# Mutations in a minibinder against bacterial leucine-responsive regulatory protein

The starting design is a 94-residue minibinder that lays its first helix and fifth strand against bacterial leucine-responsive regulatory protein. All structures and binding effects described here are computed, not measured.

Target: MAMDALDRNLLADLAADGRISYAELGRKYGLTRVGIKARVEKLRDEGIIERFTVVINPEKIGKNVSAFFEIDVEPFSLDQLAEELSQEDVVENLYLMTGASTLHMHALLEDMGHLERFVLDRIYSKRGIIRVRTHVILRRYKSRRGGARL

Starting design: MSEEELARELFGVSLRIMLRTLGEPMERFEELRAIFEEMKRREPDAAEAGRAELYREDGELVLRFRSARNPRRERIIRFNPETLSISLERIEED

Here is the predicted structure of the unmutated complex.
Amino acid sequence: MAMDALDRNLLADLAADGRISYAELGRKYGLTRVGIKARVEKLRDEGIIERFTVVINPEKIGKNVSAFFEIDVEPFSLDQLAEELSQEDVVENLYLMTGASTLHMHALLEDMGHLERFVLDRIYSKRGIIRVRTHVILRRYKSRRGGARL
Amino acid sequence: MSEEELARELFGVSLRIMLRTLGEPMERFEELRAIFEEMKRREPDAAEAGRAELYREDGELVLRFRSARNPRRERIIRFNPETLSISLERIEED
Repeated sequence: MAMDALDRNLLADLAADGRISYAELGRKYGLTRVGIKARVEKLRDEGIIERFTVVINPEKIGKNVSAFFEIDVEPFSLDQLAEELSQEDVVENLYLMTGASTLHMHALLEDMGHLERFVLDRIYSKRGIIRVRTHVILRRYKSRRGGARL
Repeated sequence: MSEEELARELFGVSLRIMLRTLGEPMERFEELRAIFEEMKRREPDAAEAGRAELYREDGELVLRFRSARNPRRERIIRFNPETLSISLERIEED
């Protein structure tokens, strides 16, 4: 799959402002609205653009605790636990990394009470859990919640 | 929230989870929390409260609790006061 310079420019503009109109992009690059739409649709069909969404400020909607977890789990339980955790709305990221059988998870919770209930009910109580290590984010210096940028 | 308040909250979360999963009465929460706070001030270096052992290891404060109903089931909280890292480990009978 090959992207030309226009495709790259469109991705950059859309990543900066997903509400920019195809008419405005057409004026910027000297193309019709229909021409821009066709290119964006191709980028979506090829999976280069995974989805259009919004980036929400978690603090403004009452998500005041951001936490990372390192979850040591018995190998036989890992895939089931990962699938269950991947369905949780509070989970922002969930990864298995090279090394031991440890899941690395980022979640956004309302407060420490919500963190406690989540850890107890959705992590610590599950079959195969060995250890849950919790790190609460003190400061956010940078966050790219919208995915890749060019 | 201050870093000290966060540390208290994280320890409280871990301690409540520990007590609930062992079926221990929540009345023990305040007792164990008070000992933990005293150990943070470096007094004493180690303590016992029933089935709980509290001690320092490699710069961490460690609380180890054995279940009264099944002594082979243990829970371990580790807290690093320098990094504010906390972990809750579960040891189960096989």

Binder strand 5 pairs with a target strand, forming backbone hydrogen bonds from Ile86, Leu88 and Arg90 to target Thr134, Val132 and Ile130, respectively. On helix 1, Leu6, Leu10 and Ile17 cover a hydrophobic surface that includes target Met112, Val119, Leu120 and Val136, while Arg16 and Arg20 form salt bridges with target Glu116. Helix and strand converge on target Tyr124. Each design is built from and compared with the best so far, called the parent.

## L6F/T21V/R75K/R90E

The L6F/T21V/R75K/R90E design is predicted to bind far more weakly. In the parent, Leu6 rests on target Val136, and Thr21, Arg75 (strand 4) and Arg90 surround target Tyr124. Glutamate cannot donate the hydrogen bonds that the Arg90 side chain gives the target backbone, but the variant has no reliable pose and no single mutation can be blamed.

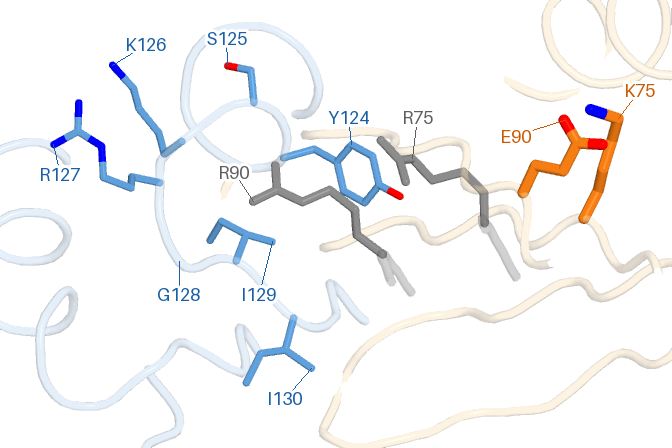
R90E and R75K overlaid on the parent's pose near target Tyr124 to Ile130, with old side chains gray, new ones orange and target residues blue. Each close-up shows one of several predicted models, with close polar atoms joined by dashes; some don't hold up in repeat predictions, and the text doesn't count them.

## L88Y

With L88Y, the modelled interaction gets much weaker. Leu88 on strand 5 lies against target Tyr124 while its backbone pairs with target Val132. The variant cannot be placed with confidence; a larger, more polar ring may fit poorly here.

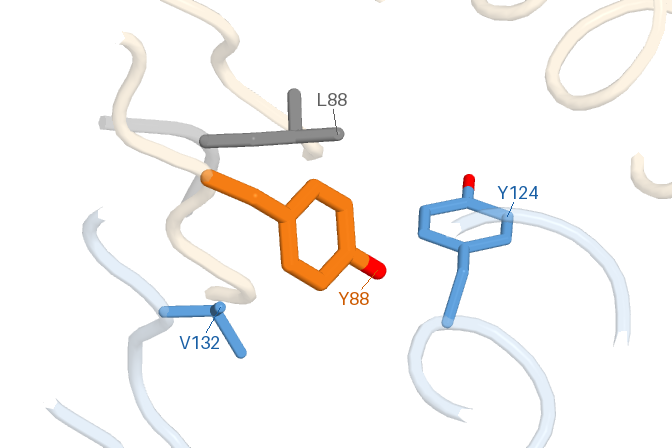
L88Y beside target Tyr124 and Val132.

## S85T

The predicted effect of S85T is strongly negative. Ser85 on strand 5 only grazes target Thr134 and His135, and the variant's position is uncertain. The contacts do not explain why one methyl group costs so much.

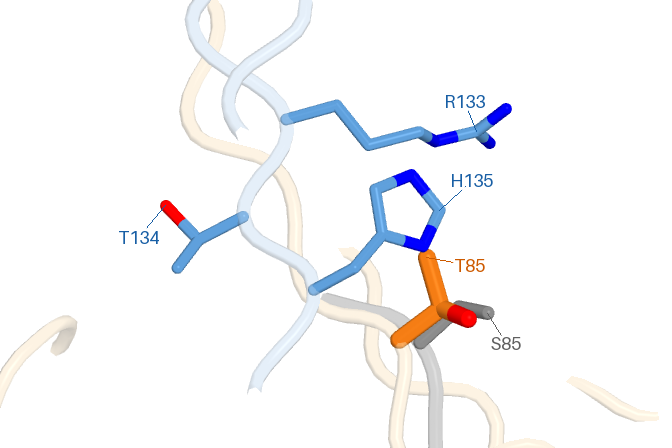
S85T with target Arg133, Thr134 and His135.

## R90A

R90A is predicted to bind more tightly and becomes the parent. Alanine preserves the backbone pairing with target Ile130, but gives up hydrogen bonds to the backbone of target Tyr124 and Lys126 and packing against Tyr124 and Ile129. Elsewhere, the Leu88 backbone gains a hydrogen bond to target Tyr124, Arg75 releases that tyrosine, and Arg20 trades its salt bridge for contact with target Leu120. The strand may settle more favorably, although the contacts alone do not explain the gain.

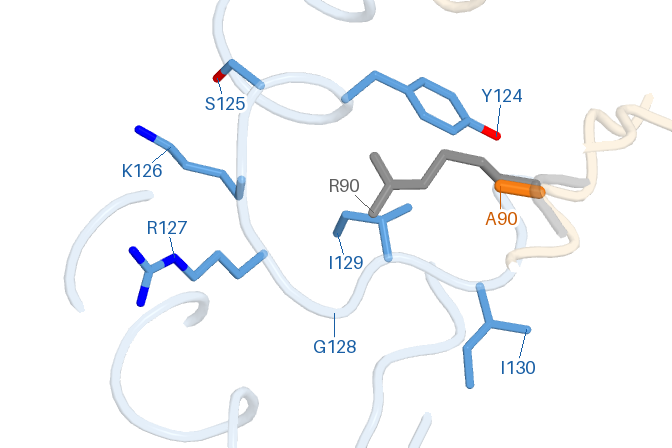
R90A alongside the target segment from Tyr124 to Ile130.

## L6R

Predicted binding is weaker with L6R. This helix 1 position leaves target Val136 and instead hydrogen-bonds to the backbone of target Asn64. The binder shifts, gaining a salt bridge from Glu3 to target Arg139 but losing the backbone bond from Ile86 to target Thr134. The new contacts apparently do not repay the lost hydrophobic packing and strand pairing.

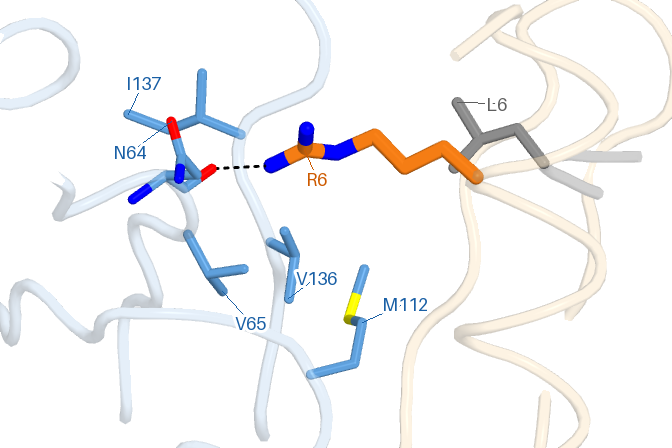
L6R near target Asn64, Met112 and Val136, with the parent overlaid on the new pose.

## R16N

R16N is far inferior by the score. Arg16 reaches from helix 1 to pack and form a salt bridge with target Glu116. Short, neutral asparagine cannot supply that charge pair, a plausible cause of the loss, though no dependable pose is available.

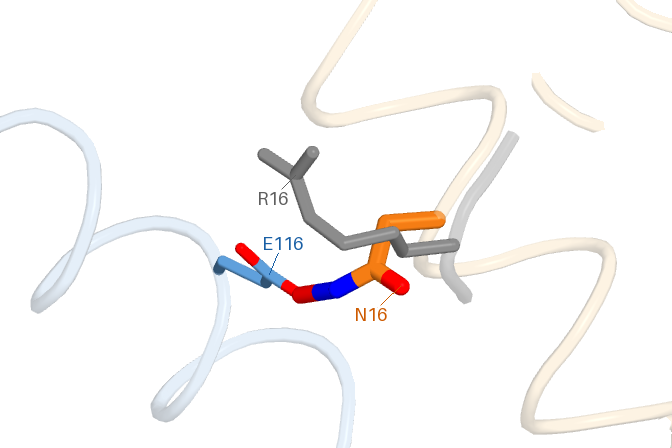
R16N opposite target Glu116.

## L84D

L84D makes the modelled interaction much weaker. Leu84 on strand 5 has no persistent target contact, and the variant's placement is unresolved. A charge at this hydrophobic position may disturb the binder's own fold.

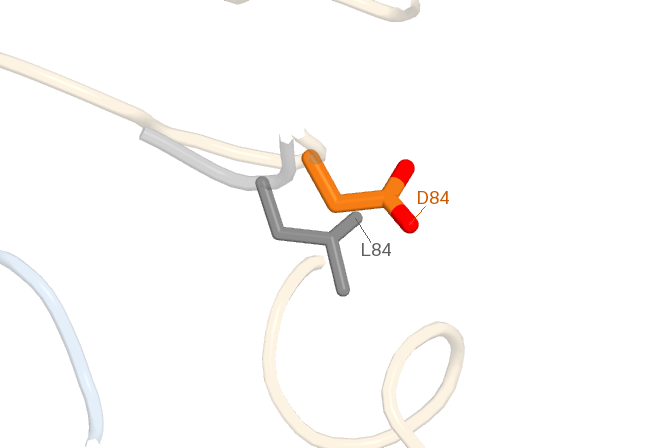
L84D overlaid on the parent's pose, with no target residue close enough to draw.

## E3W

E3W leaves predicted binding about the same and is not retained. Glu3 on helix 1 only brushes target Leu138, whereas tryptophan packs against it. This extra contact at the rim seems to contribute little.

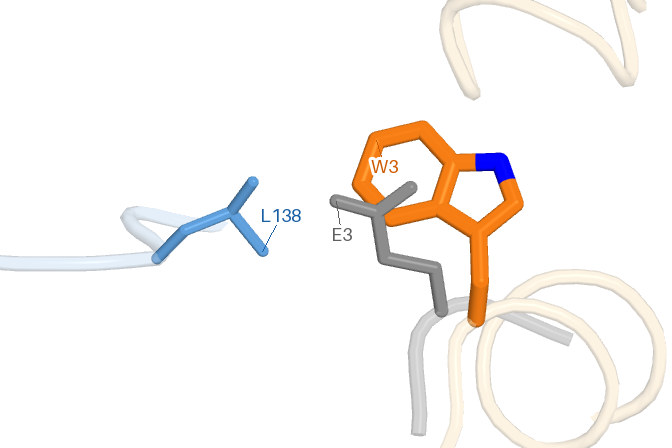
E3W next to target Leu138.

## L6W/S87Q/L88W/A90F

Together, L6W/S87Q/L88W/A90F have a strongly negative predicted effect. Trp6 loses leucine's contact with target Val136, while Gln87 still meets target Arg131 and Arg133. Position 88 moves from target Tyr124 to Val119, Val132 and Thr134, and Phe90 takes up contact with the tyrosine. The pose shifts, and Ile17 loses target Glu116 and Tyr124, suggesting that the combined bulk displaces helix 1.

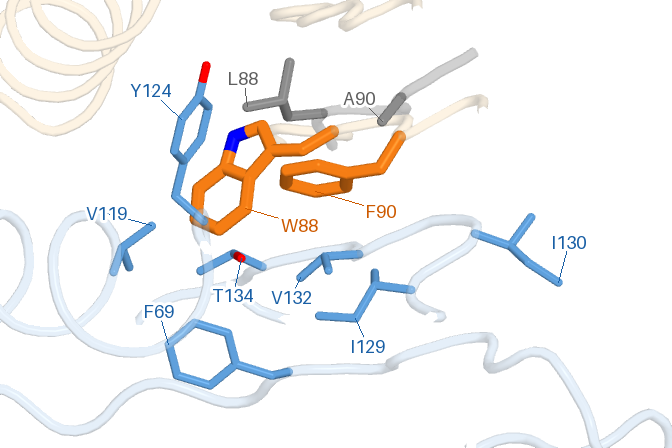
L88W and A90F among target Val119, Tyr124, Val132 and Thr134.

## E3V/R20N/L88A/E89D

The E3V/R20N/L88A/E89D design is predicted to bind much more weakly. Besides altering peripheral Glu3, it shortens Arg20, Leu88 and Glu89, which in the parent touch target Leu120, Tyr124 and Arg131, respectively. Lost packing is a reasonable explanation, but the pose is uncertain and the effects cannot be separated.

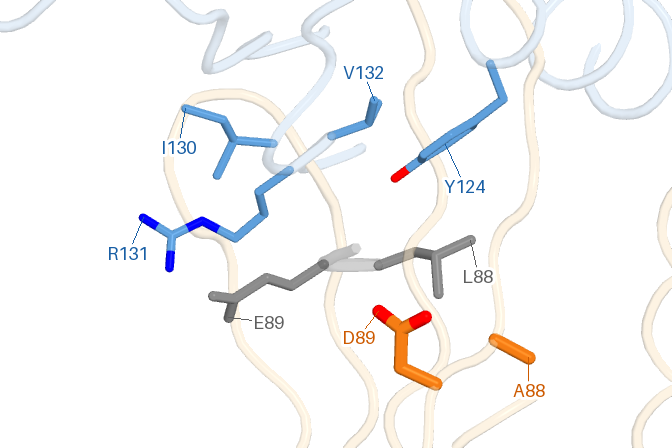
L88A and E89D overlaid on the parent's pose beside target Tyr124, Arg131 and Val132.

## A90G

With A90G, predicted binding is far weaker. Glycine keeps alanine's backbone hydrogen bond to target Ile130, so the contacts offer no explanation. Its flexibility may make strand 5 harder to hold in the pairing conformation.

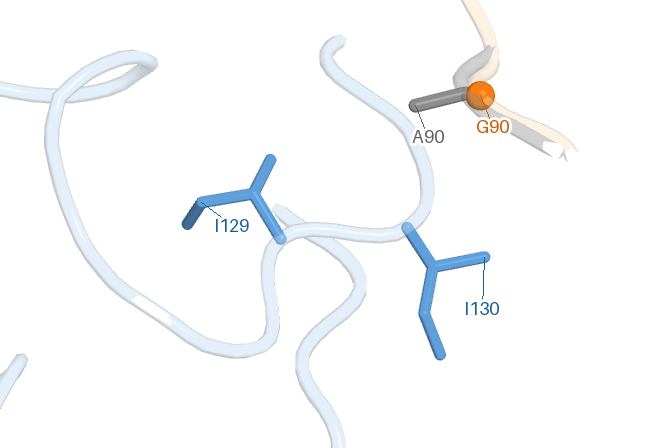
A90G with target Ile129 and Ile130.

## V13R

V13R is greatly inferior to the parent by the score. Val13 on helix 1 sits against target Glu116. Arginine might seem a good partner for that acid, but the variant docks in no convincing way, perhaps because the space suits only a compact side chain.

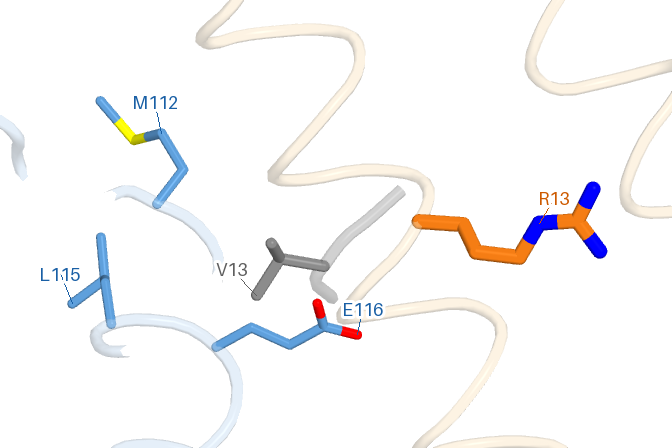
V13R facing target Met112, Leu115 and Glu116.

## R16Y

The modelled interaction gets much weaker with R16Y. Tyrosine still lies against target Glu116, but the salt bridge disappears, as does the contact between binder Ile17 and that glutamate. Taken with R16N, this suggests that position 16 needs its positive charge and that packing alone is insufficient.

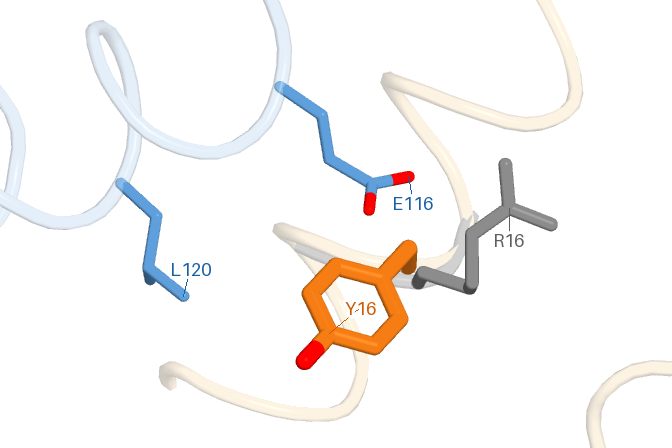
R16Y near target Glu116 and Leu120.

## I86A

I86A has a large negative predicted effect. Ile86 engages target Thr134 through a backbone hydrogen bond that alanine could also form, yet the variant yields no trustworthy pose. Beta-branched isoleucine favors strands and may help keep strand 5 in shape.

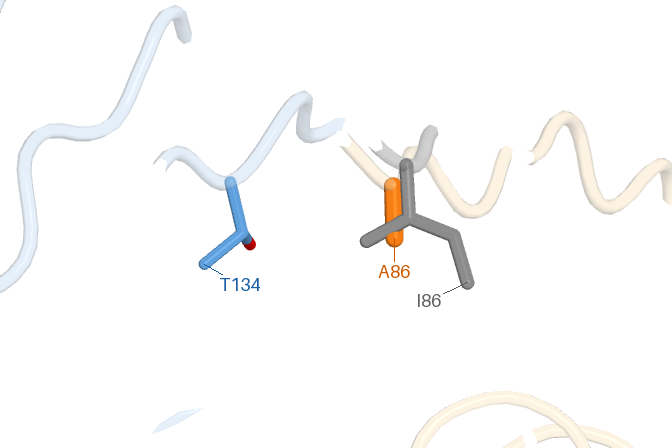
I86A across from target Thr134.

## S14F/I35M/Y55R/A90R

Predicted binding is stronger with S14F/I35M/Y55R/A90R, which becomes the parent. Ser14 on helix 1 has no lasting target contact, whereas Phe14 reaches target Val119 and Thr134. The restored Arg90 packs against target Tyr124 and Ile129 and hydrogen-bonds to the tyrosine's backbone. Binder Arg75 regains its hydrogen bond to that tyrosine as Leu88 loses its own.

Positions 35 (helix 2) and 55 (strand 2) remain off the interface. The added hydrophobic packing of Phe14 is a plausible contributor, but no design isolates any of these mutations on this parent.

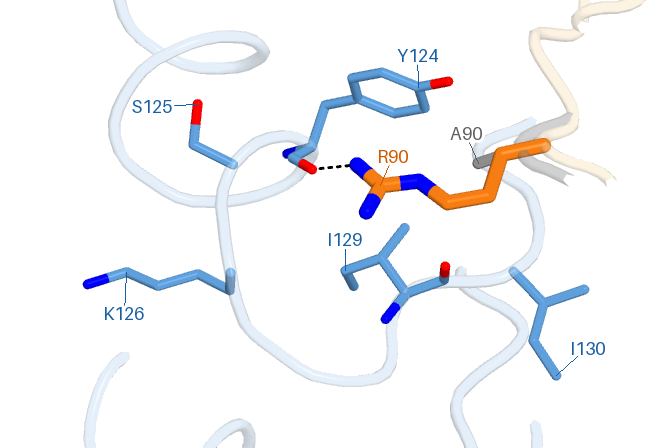
A90R beside target Tyr124, Lys126, Ile129 and Ile130.

## E53R

E53R is predicted to bind more weakly. Neither residue at this strand 2 position makes steady contact with the target, so the effect is probably indirect. Phe14 loses target Val119 and Thr134, and Ile17 loses target Glu116. New contacts, including a salt bridge from Arg20 to target Asp121, apparently fail to compensate.

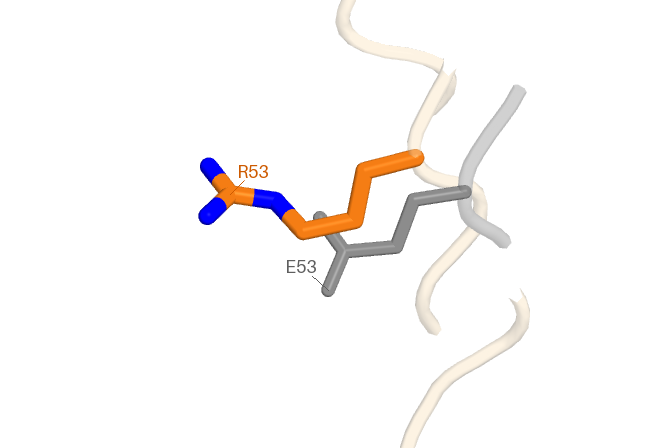
E53R with the parent overlaid on the new pose and no target residue within drawing range.

## R20F/L84I/L88N/R90Q

The combination R20F/L84I/L88N/R90Q is far inferior by the score. Phe20 and Ile84 add packing against target Leu120 and Leu138, and Asn88 adds hydrogen bonds to target Tyr124. However, Gln90 loses arginine's contacts and only skims target Ile130, while Thr21 and Arg75 release the tyrosine. Loosening this end of the strand pairing may outweigh the gains.

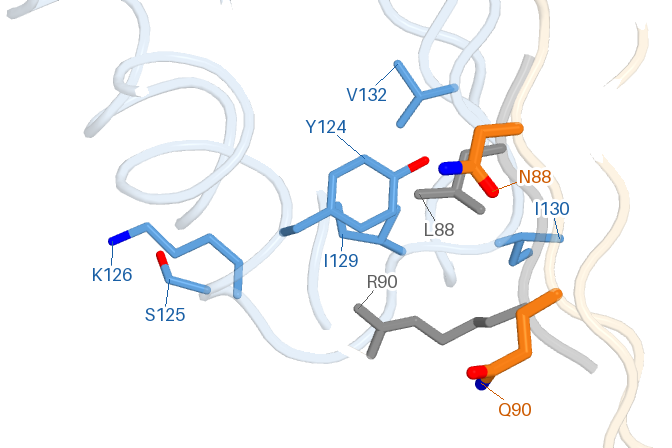
L88N and R90Q with target Tyr124, Ile129, Ile130 and Val132.

## L61I

The predicted effect of L61I is roughly neutral, and the parent is kept. Neither leucine nor isoleucine at this strand 3 position engages the target, and the fold seems to tolerate the conservative exchange.

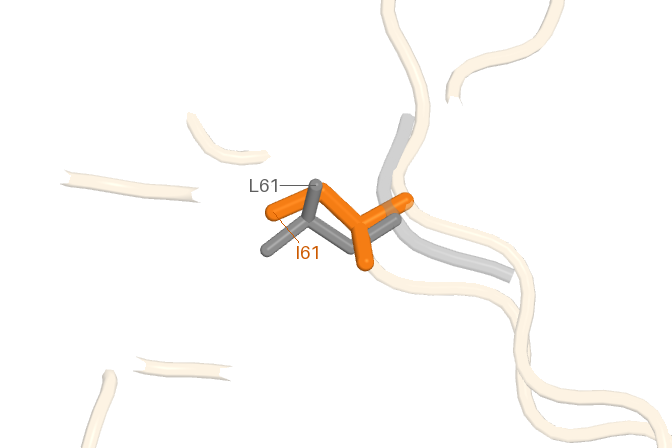
L61I, with no target residue near enough to show.

## The resulting design

The best design carries S14F/I35M/Y55R, with position 90 back at its original arginine. It is predicted to bind far more tightly than the starting design, and its interface is modelled with confidence.

Final design: MSEEELARELFGVFLRIMLRTLGEPMERFEELRAMFEEMKRREPDAAEAGRAELRREDGELVLRFRSARNPRRERIIRFNPETLSISLERIEED

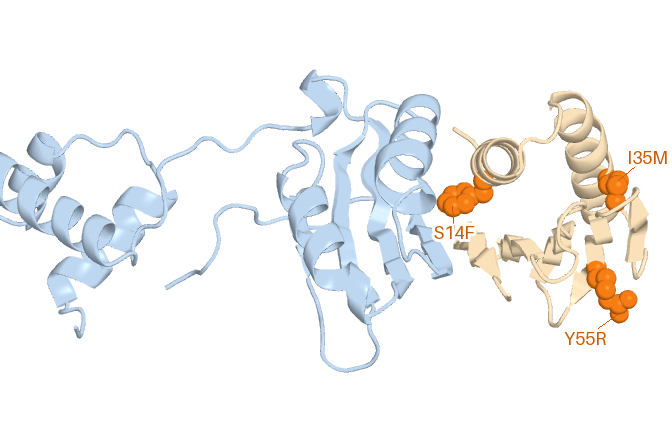
The whole final complex, with the target pale blue, the binder pale orange and side chains that differ from the start as orange spheres.

## What the target wants from a binder

The predictions favor an edge strand that pairs with target Ile130, Val132 and Thr134, with strand-forming isoleucine at binder position 86 and leucine at 88 beside target Tyr124. Position 90 accepts alanine or arginine, both of which preserve the backbone pairing, and alanine is preferred in the only direct comparison.

On the adjoining helix, they favor hydrophobic Leu6, Leu10 and Ile17 over the target's nonpolar surface, compact Val13, and positively charged Arg16 opposite target Glu116. An aromatic ring at position 14 may usefully extend this face to target Val119 and Thr134.

The predictions disfavor arginine at 6 or 13, neutral residues at 16, tyrosine at 88, alanine at 86 and glycine at 90. Positions with little target contact also need care, as E53R, L84D and S85T show. Added contacts bring no predicted benefit in designs that lose part of the strand pairing.